The target is an SH3 domain-containing protein.

Target sequence: MRSVVWGRGAVVAALSAGALALATGSASAAAAIPVTTDFGPSVYRTAHTRDGKVGVLDLRAGDSIVADCWDRGDNINNRGNVWYHTLSERYGTSIGQELFVEGWTYGAYIDGNQAFHEGTVPEC

Starting nanobody (VHH) sequence, numbered sequentially rather than by an antibody scheme: QLQLVESGGGLVQAGGSLRLSCTASGSTIVMGWFRQGPGKEREFVAVINTDTGNTYYVDSVKGRFTISRDNAKNTLYLQMNSLKSEDTAVYYCAAINRGNRDSFYWGKGTRVTVSS

Predicted complex (target, then binder):
Amino acid sequence: MRSVVWGRGAVVAALSAGALALATGSASAAAAIPVTTDFGPSVYRTAHTRDGKVGVLDLRAGDSIVADCWDRGDNINNRGNVWYHTLSERYGTSIGQELFVEGWTYGAYIDGNQAFHEGTVPEC
Amino acid sequence: QLQLVESGGGLVQAGGSLRLSCTASGSTIVMGWFRQGPGKEREFVAVINTDTGNTYYVDSVKGRFTISRDNAKNTLYLQMNSLKSEDTAVYYCAAINRGNRDSFYWGKGTRVTVSS
């Protein structure tokens, strides 16, 4: 399972003697992605449904996720292989709280891959 | 109108255990615990989906706290073990109503104080 960007992923490697190191650019920012479909997407442990759900409540139109990148995974019902790396779930318009859950959501069932096509989040 | 009543707060020594309870007056699809420590914003602790039993915890309590529910009593529990001074907070029960998932309901809170 991939760690969230701030705590569990790879970090900048230490320098070796006699070599110059270039600083990398800033980490990608997370974005809110509205759920615009009625497929009832879930947050999964990985971008493969066989590894099970980790989301608290299945999402529906009007909900949203916070995601920081996309990657490839299962192709569900021939709707493509784009998955959003998901950091939280937000339910409806009255969400006073962001429920942290780290996992993956199937882009076609979230927003028909619109955020992917628009470049809202980068490739992981 | 969903009402949530917490109980089980108190004073406990570091390393000790405490169990919080929360009884809901109506049907829920999600229940959970949030807490607010002195001088801090309210933070997420743990939630459970009341239909599936799926749970999620903030990293700082994983392995020490266990959320569970008694379906027959419509009662949520938080078992808190290996308590630390940083767990001192007012703990709030929260729930999403089955009939209106856009409404997040809150209890009045129960105070937990962990002394060293």
């Amino acid at each position: 399972m991939r760690s969230v960007v701030w705590g569990r992923g790879a970090v900048v490697a230490a320098l070796s003697a006699g070599a110059l190191a270039l600083a990398t650019g800033s980490a990608s920012a997370a974005a809110a992605i509205p759920v615009t479909t009625d497929f009832g997407p879930s947050v999964y442990r990985t971008a493969h449904t066989r590894d099970g759900k980790v989301g608290v409540l299945d999402l529906r139109a009007g909900d949203s996720i916070v995601a920081d990148c996309w990657d490839r995974g299962d192709n569900i019902n021939n709707r493509g292989n784009v998955w959003y790396h998901t950091l939280s779930e937000r339910y409806g318009t009255s969400i006073g709280q962001e429920l942290f859950v780290e996992g993956w959501t199937y882009g076609a069932y979230i927003d028909g891959n619109q955020a992917f096509h628009e470049g809202t989040v980068p490739e992981c | 109108q969903l009402q949530l009543v917490e109980s089980g707060g108190g004073l406990v020594q570091a390393g000790g255990s405490l169990r919080l309870s929360c009884t809901a007056s109506g049907s829920t699809i999600v229940m959970g615990w949030f807490r607010q420590g002195p001088g801090k914003e309210r933070e997420f602790v743990a939630v459970i989906n009341t239909d599936t039993g799926n749970t999620y915890y903030v990293d700082s309590v994983k392995g020490r706290f266990t959320i569970s529910r008694d379906n027959a009593k419509n009662t949520l529990y938080l078992q808190m073990n290996s308590l630390k001074s940083e767990d001192t907070a007012v703990y709030y029960c929260a729930a999403i109503n089955r009939g209106n998932r856009d409404s997040f309901y809150w209890g009045k809170g129960t105070r937990v104080t962990v002394s060293s």

All structures and binding outcomes here are computed predictions, with no measurements behind them.

## Mutant 1: R101→P, D102→R

For R101→P with D102→R, the result is a large loss of predicted binding relative to the starting design. Binder R101 originally rests against target L57 and R60, hydrogen-bonds to the D58 backbone and forms a salt bridge with D63. Proline cannot supply those polar contacts, but the mutant has no reliable modelled pose, and either mutation could be responsible.

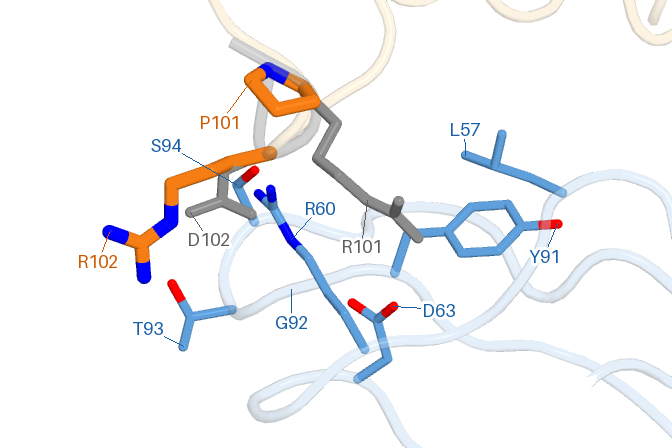
R101→P and D102→R are overlaid on the earlier pose, with old side chains gray, new ones orange and target residues, including L57, R60 and D63, blue. Dashes in these pictures mark polar contacts in a single prediction; the discussion ignores those that don't recur across predictions.

## Mutant 2: Y56→R, S103→L

With Y56→R and S103→L, predicted binding stays about level. Binder Y56 contacts target F100 and V101 and hydrogen-bonds to the F100 backbone, whereas arginine lies against target V54, near the like-charged R45. Binder position 103 remains peripheral. The pose shifts, bringing binder F104 against target Y91 and L99, which may compensate. Neither mutation is kept.

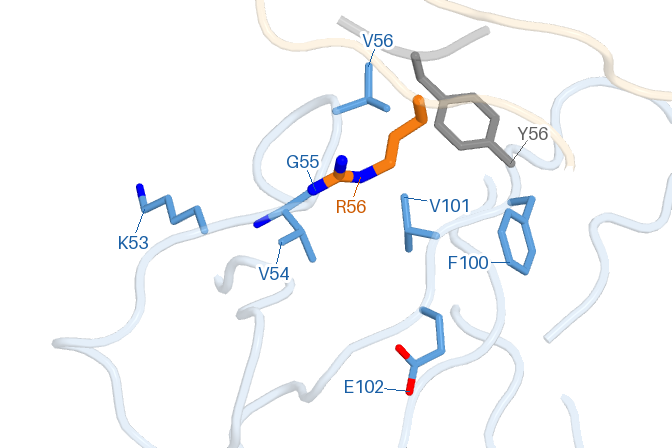
Y56→R is shown with target V54, F100 and V101.

## Mutant 3: N49→Y

For N49→Y, binding is expected to fall. Binder N49 hydrogen-bonds to the backbone of target V56, and a bulky ring probably cannot reproduce that short polar link. The mutant cannot be placed with confidence.

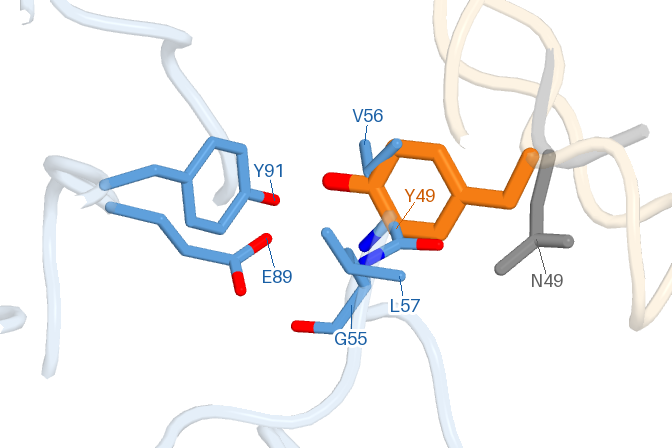
N49→Y is overlaid on the earlier pose near target G55, V56 and L57.

## Mutant 4: R101→S, D102→R

Following R101→S and D102→R, the nanobody is predicted to bind more weakly. Serine lacks arginine's reach toward target D63, and binder position 102 turns positive near target R60. Either could hurt, but the pose is too uncertain to tell.

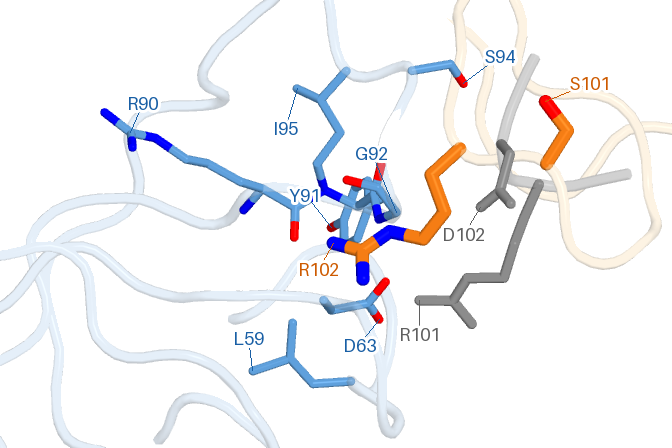
R101→S and D102→R are overlaid on the earlier pose near target D63, Y91 and S94.

## Mutant 5: V47→T, D102→S

Pairing V47→T with D102→S gives a predicted loss relative to the working design, still the starting sequence. Binder V47 sits against target V56, while D102 only grazes target R60, T93 and S94. No dependable pose emerges; a hydroxyl at a hydrophobic contact and the lost negative charge are both plausible costs.

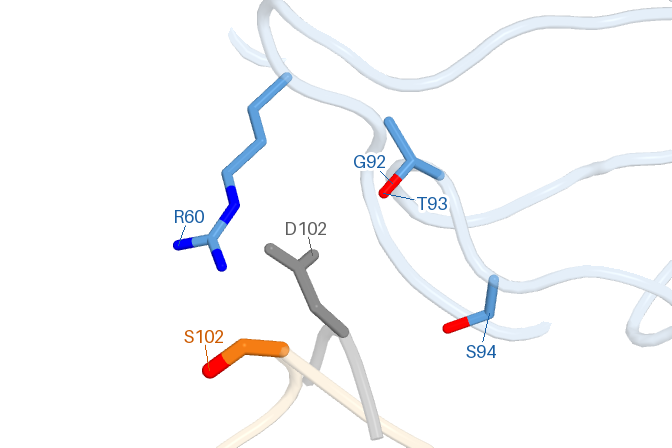
D102→S is shown with target R60, T93 and S94.

## Mutant 6: N49→I, N54→H

With N49→I and N54→H, computed binding goes down sharply. Isoleucine's side chain cannot make binder N49's hydrogen bond to target V56, and histidine alters a marginal contact with target G55. Their separate effects and new contacts are unresolved.

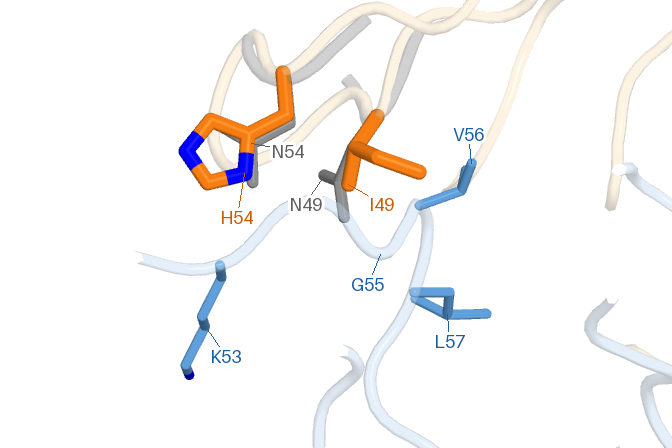
N49→I and N54→H are overlaid on the earlier pose near target K53, G55 and V56.

## Mutant 7: N54→Y, I96→F

For N54→Y with I96→F, binding is expected to fall steeply. Binder N54 only brushes target G55, and binder I96 has no consistent partner, so the old contacts explain little. The larger rings may crowd the interface or reshape the binder's loops, though no trustworthy pose shows this.

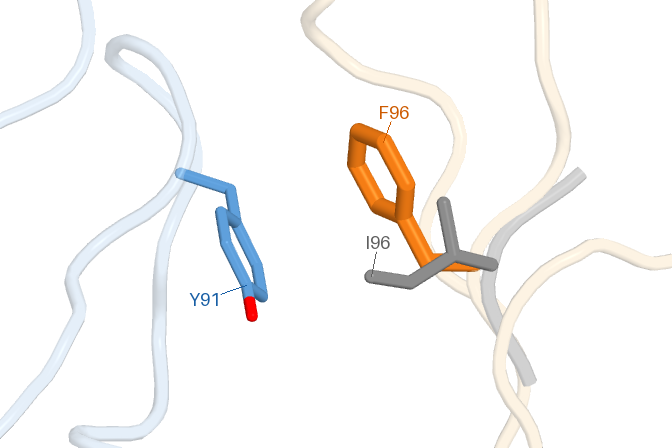
I96→F is overlaid on the earlier pose near target Y91.

## Mutant 8: Y56→E, D102→Q

Following Y56→E and D102→Q, modelled binding is much weaker. Glutamate replaces the ring that meets target F100 and V101, and glutamine removes a negative charge near target R60. A short, charged side chain may suit that hydrophobic patch poorly, but the pose is uncertain and neither mutation is isolated.

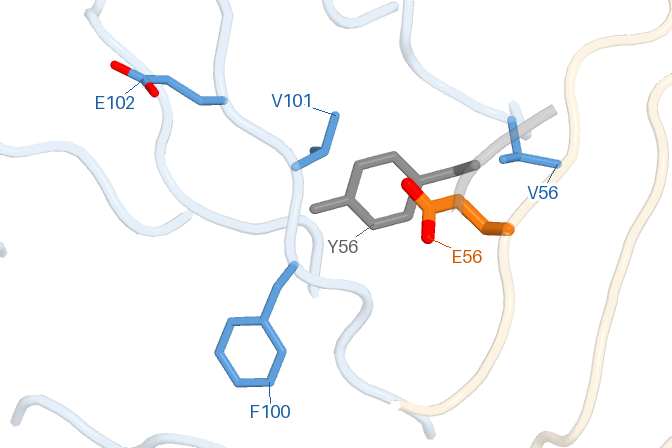
Y56→E is shown with target F100, V101 and E102.

## Mutant 9: I29→M

The result for I29→M is a loss of predicted binding. Binder I29 leans on target L57, while the mutant has no well-defined placement. Since methionine is also hydrophobic, isoleucine's branched shape may matter.

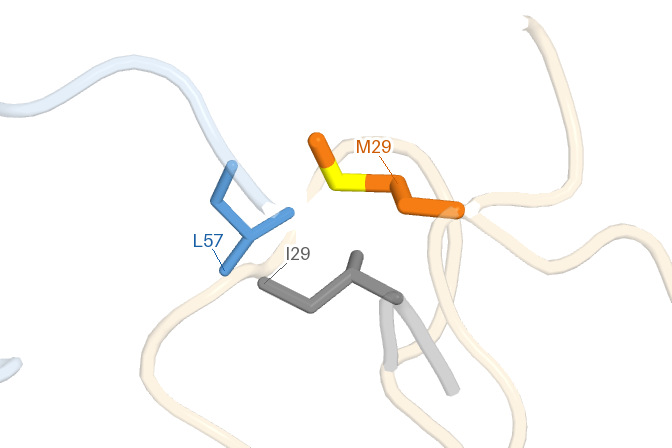
I29→M is shown with target L57.

## Mutant 10: I96→R

With I96→R, predicted binding drops sharply. Binder I96 makes no persistent target contact and the mutant's pose is unresolved, so contacts do not explain the result. A long, charged side chain may be hard to accommodate here.

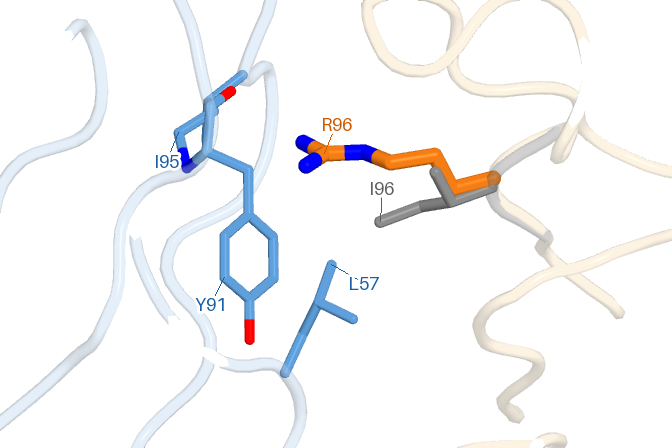
I96→R is overlaid on the earlier pose near target L57, Y91 and I95.

## Mutant 11: Y56→M, R101→W

For Y56→M with R101→W, binding is expected to hold roughly steady. Methionine loses the hydrogen bond to target F100 but lies against target V56, F100 and V101. Tryptophan gives up the salt bridge to target D63, contacts L57 and D58, and makes a backbone hydrogen bond to R60. Nonpolar contact may offset the lost polar interactions. The working design is unchanged.

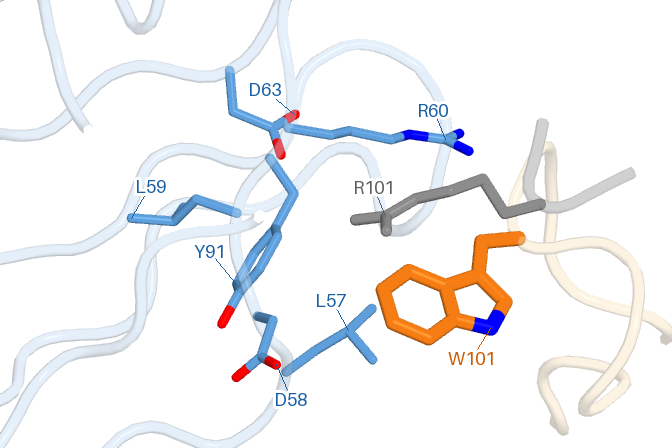
R101→W is shown with target L57, D58, R60 and D63.

## Mutant 12: N49→M

Following N49→M, the nanobody is predicted to bind more weakly, with no reliable pose. Methionine is flexible, yet it loses ground as tyrosine does, suggesting that binder N49's hydrogen bond to the target V56 backbone is what matters.

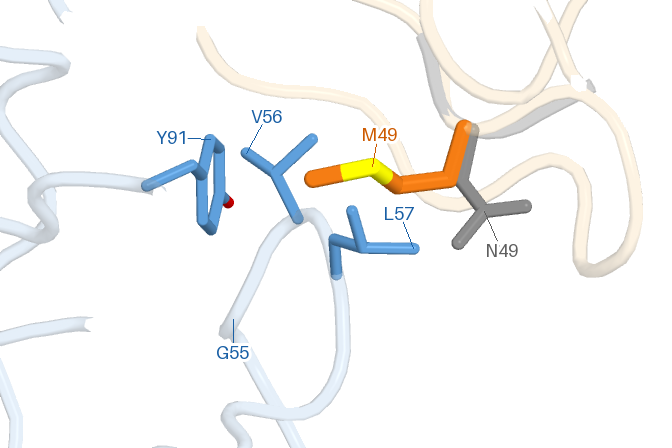
N49→M is overlaid on the earlier pose near target G55, V56 and L57.

## Mutant 13: V30→F

For V30→F, the predicted result is approximate parity with the working design. Binder V30 touches target V56 and L57; phenylalanine touches V56 and I95 in a shifted pose. Binder F34 gains target I95 and binder I96 gains target L57, while binder R101 leaves target L57 and R60. These changes appear to cancel, and the mutation is not retained.

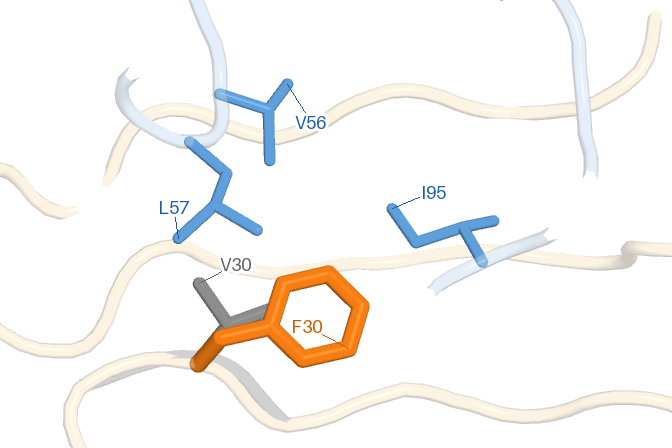
V30→F is shown with target V56, L57 and I95, the old binder overlaid on the new pose.

## Mutant 14: R101→Y

With R101→Y, predicted binding goes up substantially. Tyrosine keeps the contact with target L57 and makes a backbone hydrogen bond to R60, giving up arginine's links to target D58 and D63. It also removes a positive charge beside target R60. A neutral ring of this size may fit especially well; charge relief alone seems insufficient, since proline, serine and tryptophan bring no gain in their double mutants. This becomes the working design.

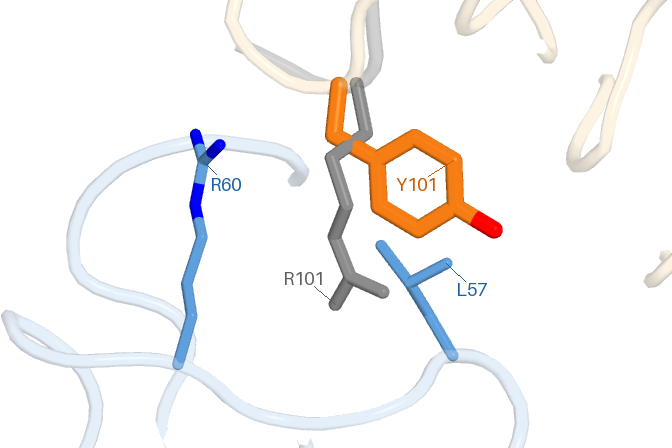
R101→Y is shown with target L57 and R60, the old binder overlaid on the new pose.

## Mutant 15: I96→L, N97→L

For I96→L with N97→L, binding is expected to rise greatly. In the working design, binder I96 only skims target L57 and S94, whereas L96 settles against S94. Binder V30 gains contact with target I95, and binder Y101 loses its hydrogen bond to target R60. Binder position 97 has no stable target contact before or after. The pair may reshape the loop, though neither mutation can be credited alone. Both are carried forward.

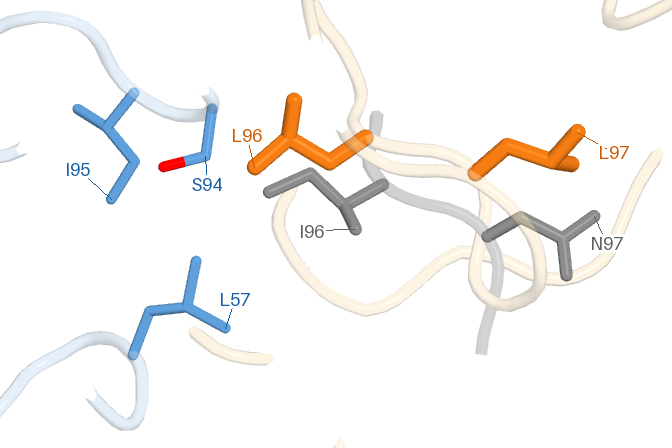
I96→L and N97→L are shown with target L57, S94 and I95.

## Mutant 16: D102→Y

Following D102→Y, computed binding is weaker. In the working design, binder D102 now forms a salt bridge with target R60 and a backbone-to-backbone hydrogen bond with target S94. Tyrosine keeps that hydrogen bond and rests against R60, but the salt bridge disappears, as does binder V30's contact with target I95. These losses probably explain the decline, and D102 stays.

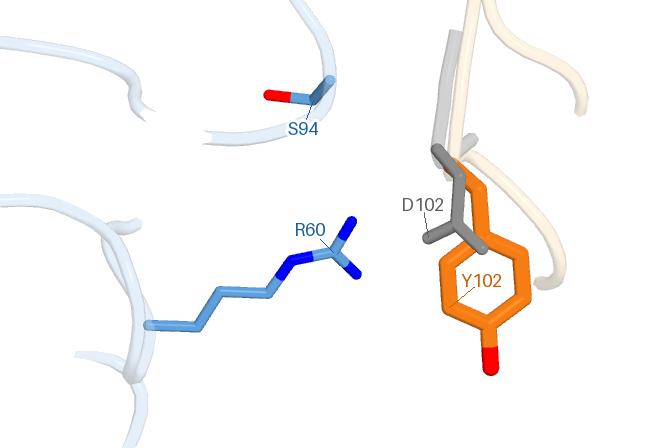
D102→Y is shown with target R60 and S94.

## Final design and target preferences

The best design is mutant 15, which carries I96→L, N97→L and R101→Y and is predicted to bind far better than the start.

Final sequence: QLQLVESGGGLVQAGGSLRLSCTASGSTIVMGWFRQGPGKEREFVAVINTDTGNTYYVDSVKGRFTISRDNAKNTLYLQMNSLKSEDTAVYYCAALLRGNYDSFYWGKGTRVTVSS

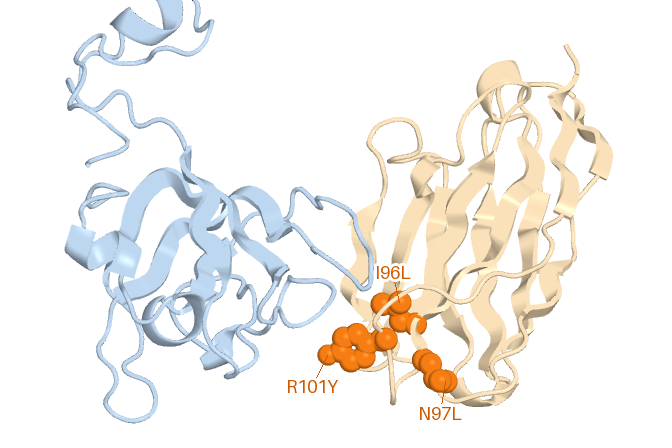
The final complex shows the target in pale blue and the binder in pale orange, with I96→L, N97→L and R101→Y as orange spheres.

The predictions favor hydrophobic cover for the target's loops: binder I29 and V30 on target L57, binder V47 on target V56, binder F44 on target Q97 and L99, and binder V30 and F104 on target I95. Binder Y56 covers target L99, F100 and V101, though methionine and arginine are tolerated in double mutants.

They also favor small polar side chains facing the target backbone, with binder N49 bonding to target V56 and binder N54 to target K53 and G55. Around target R60 and S94, the preferred binder combination is a neutral aromatic Y101, an acidic D102 and the L96/L97 pair.

On the binder, the predictions argue against bulky or nonpolar replacements for N49, methionine at 29, arginine at 96 and removing the charge at 102. Rings at 54, phenylalanine at 96, glutamate at 56, threonine at 47 and proline or serine at 101 are also suspect, although each appears only alongside another mutation.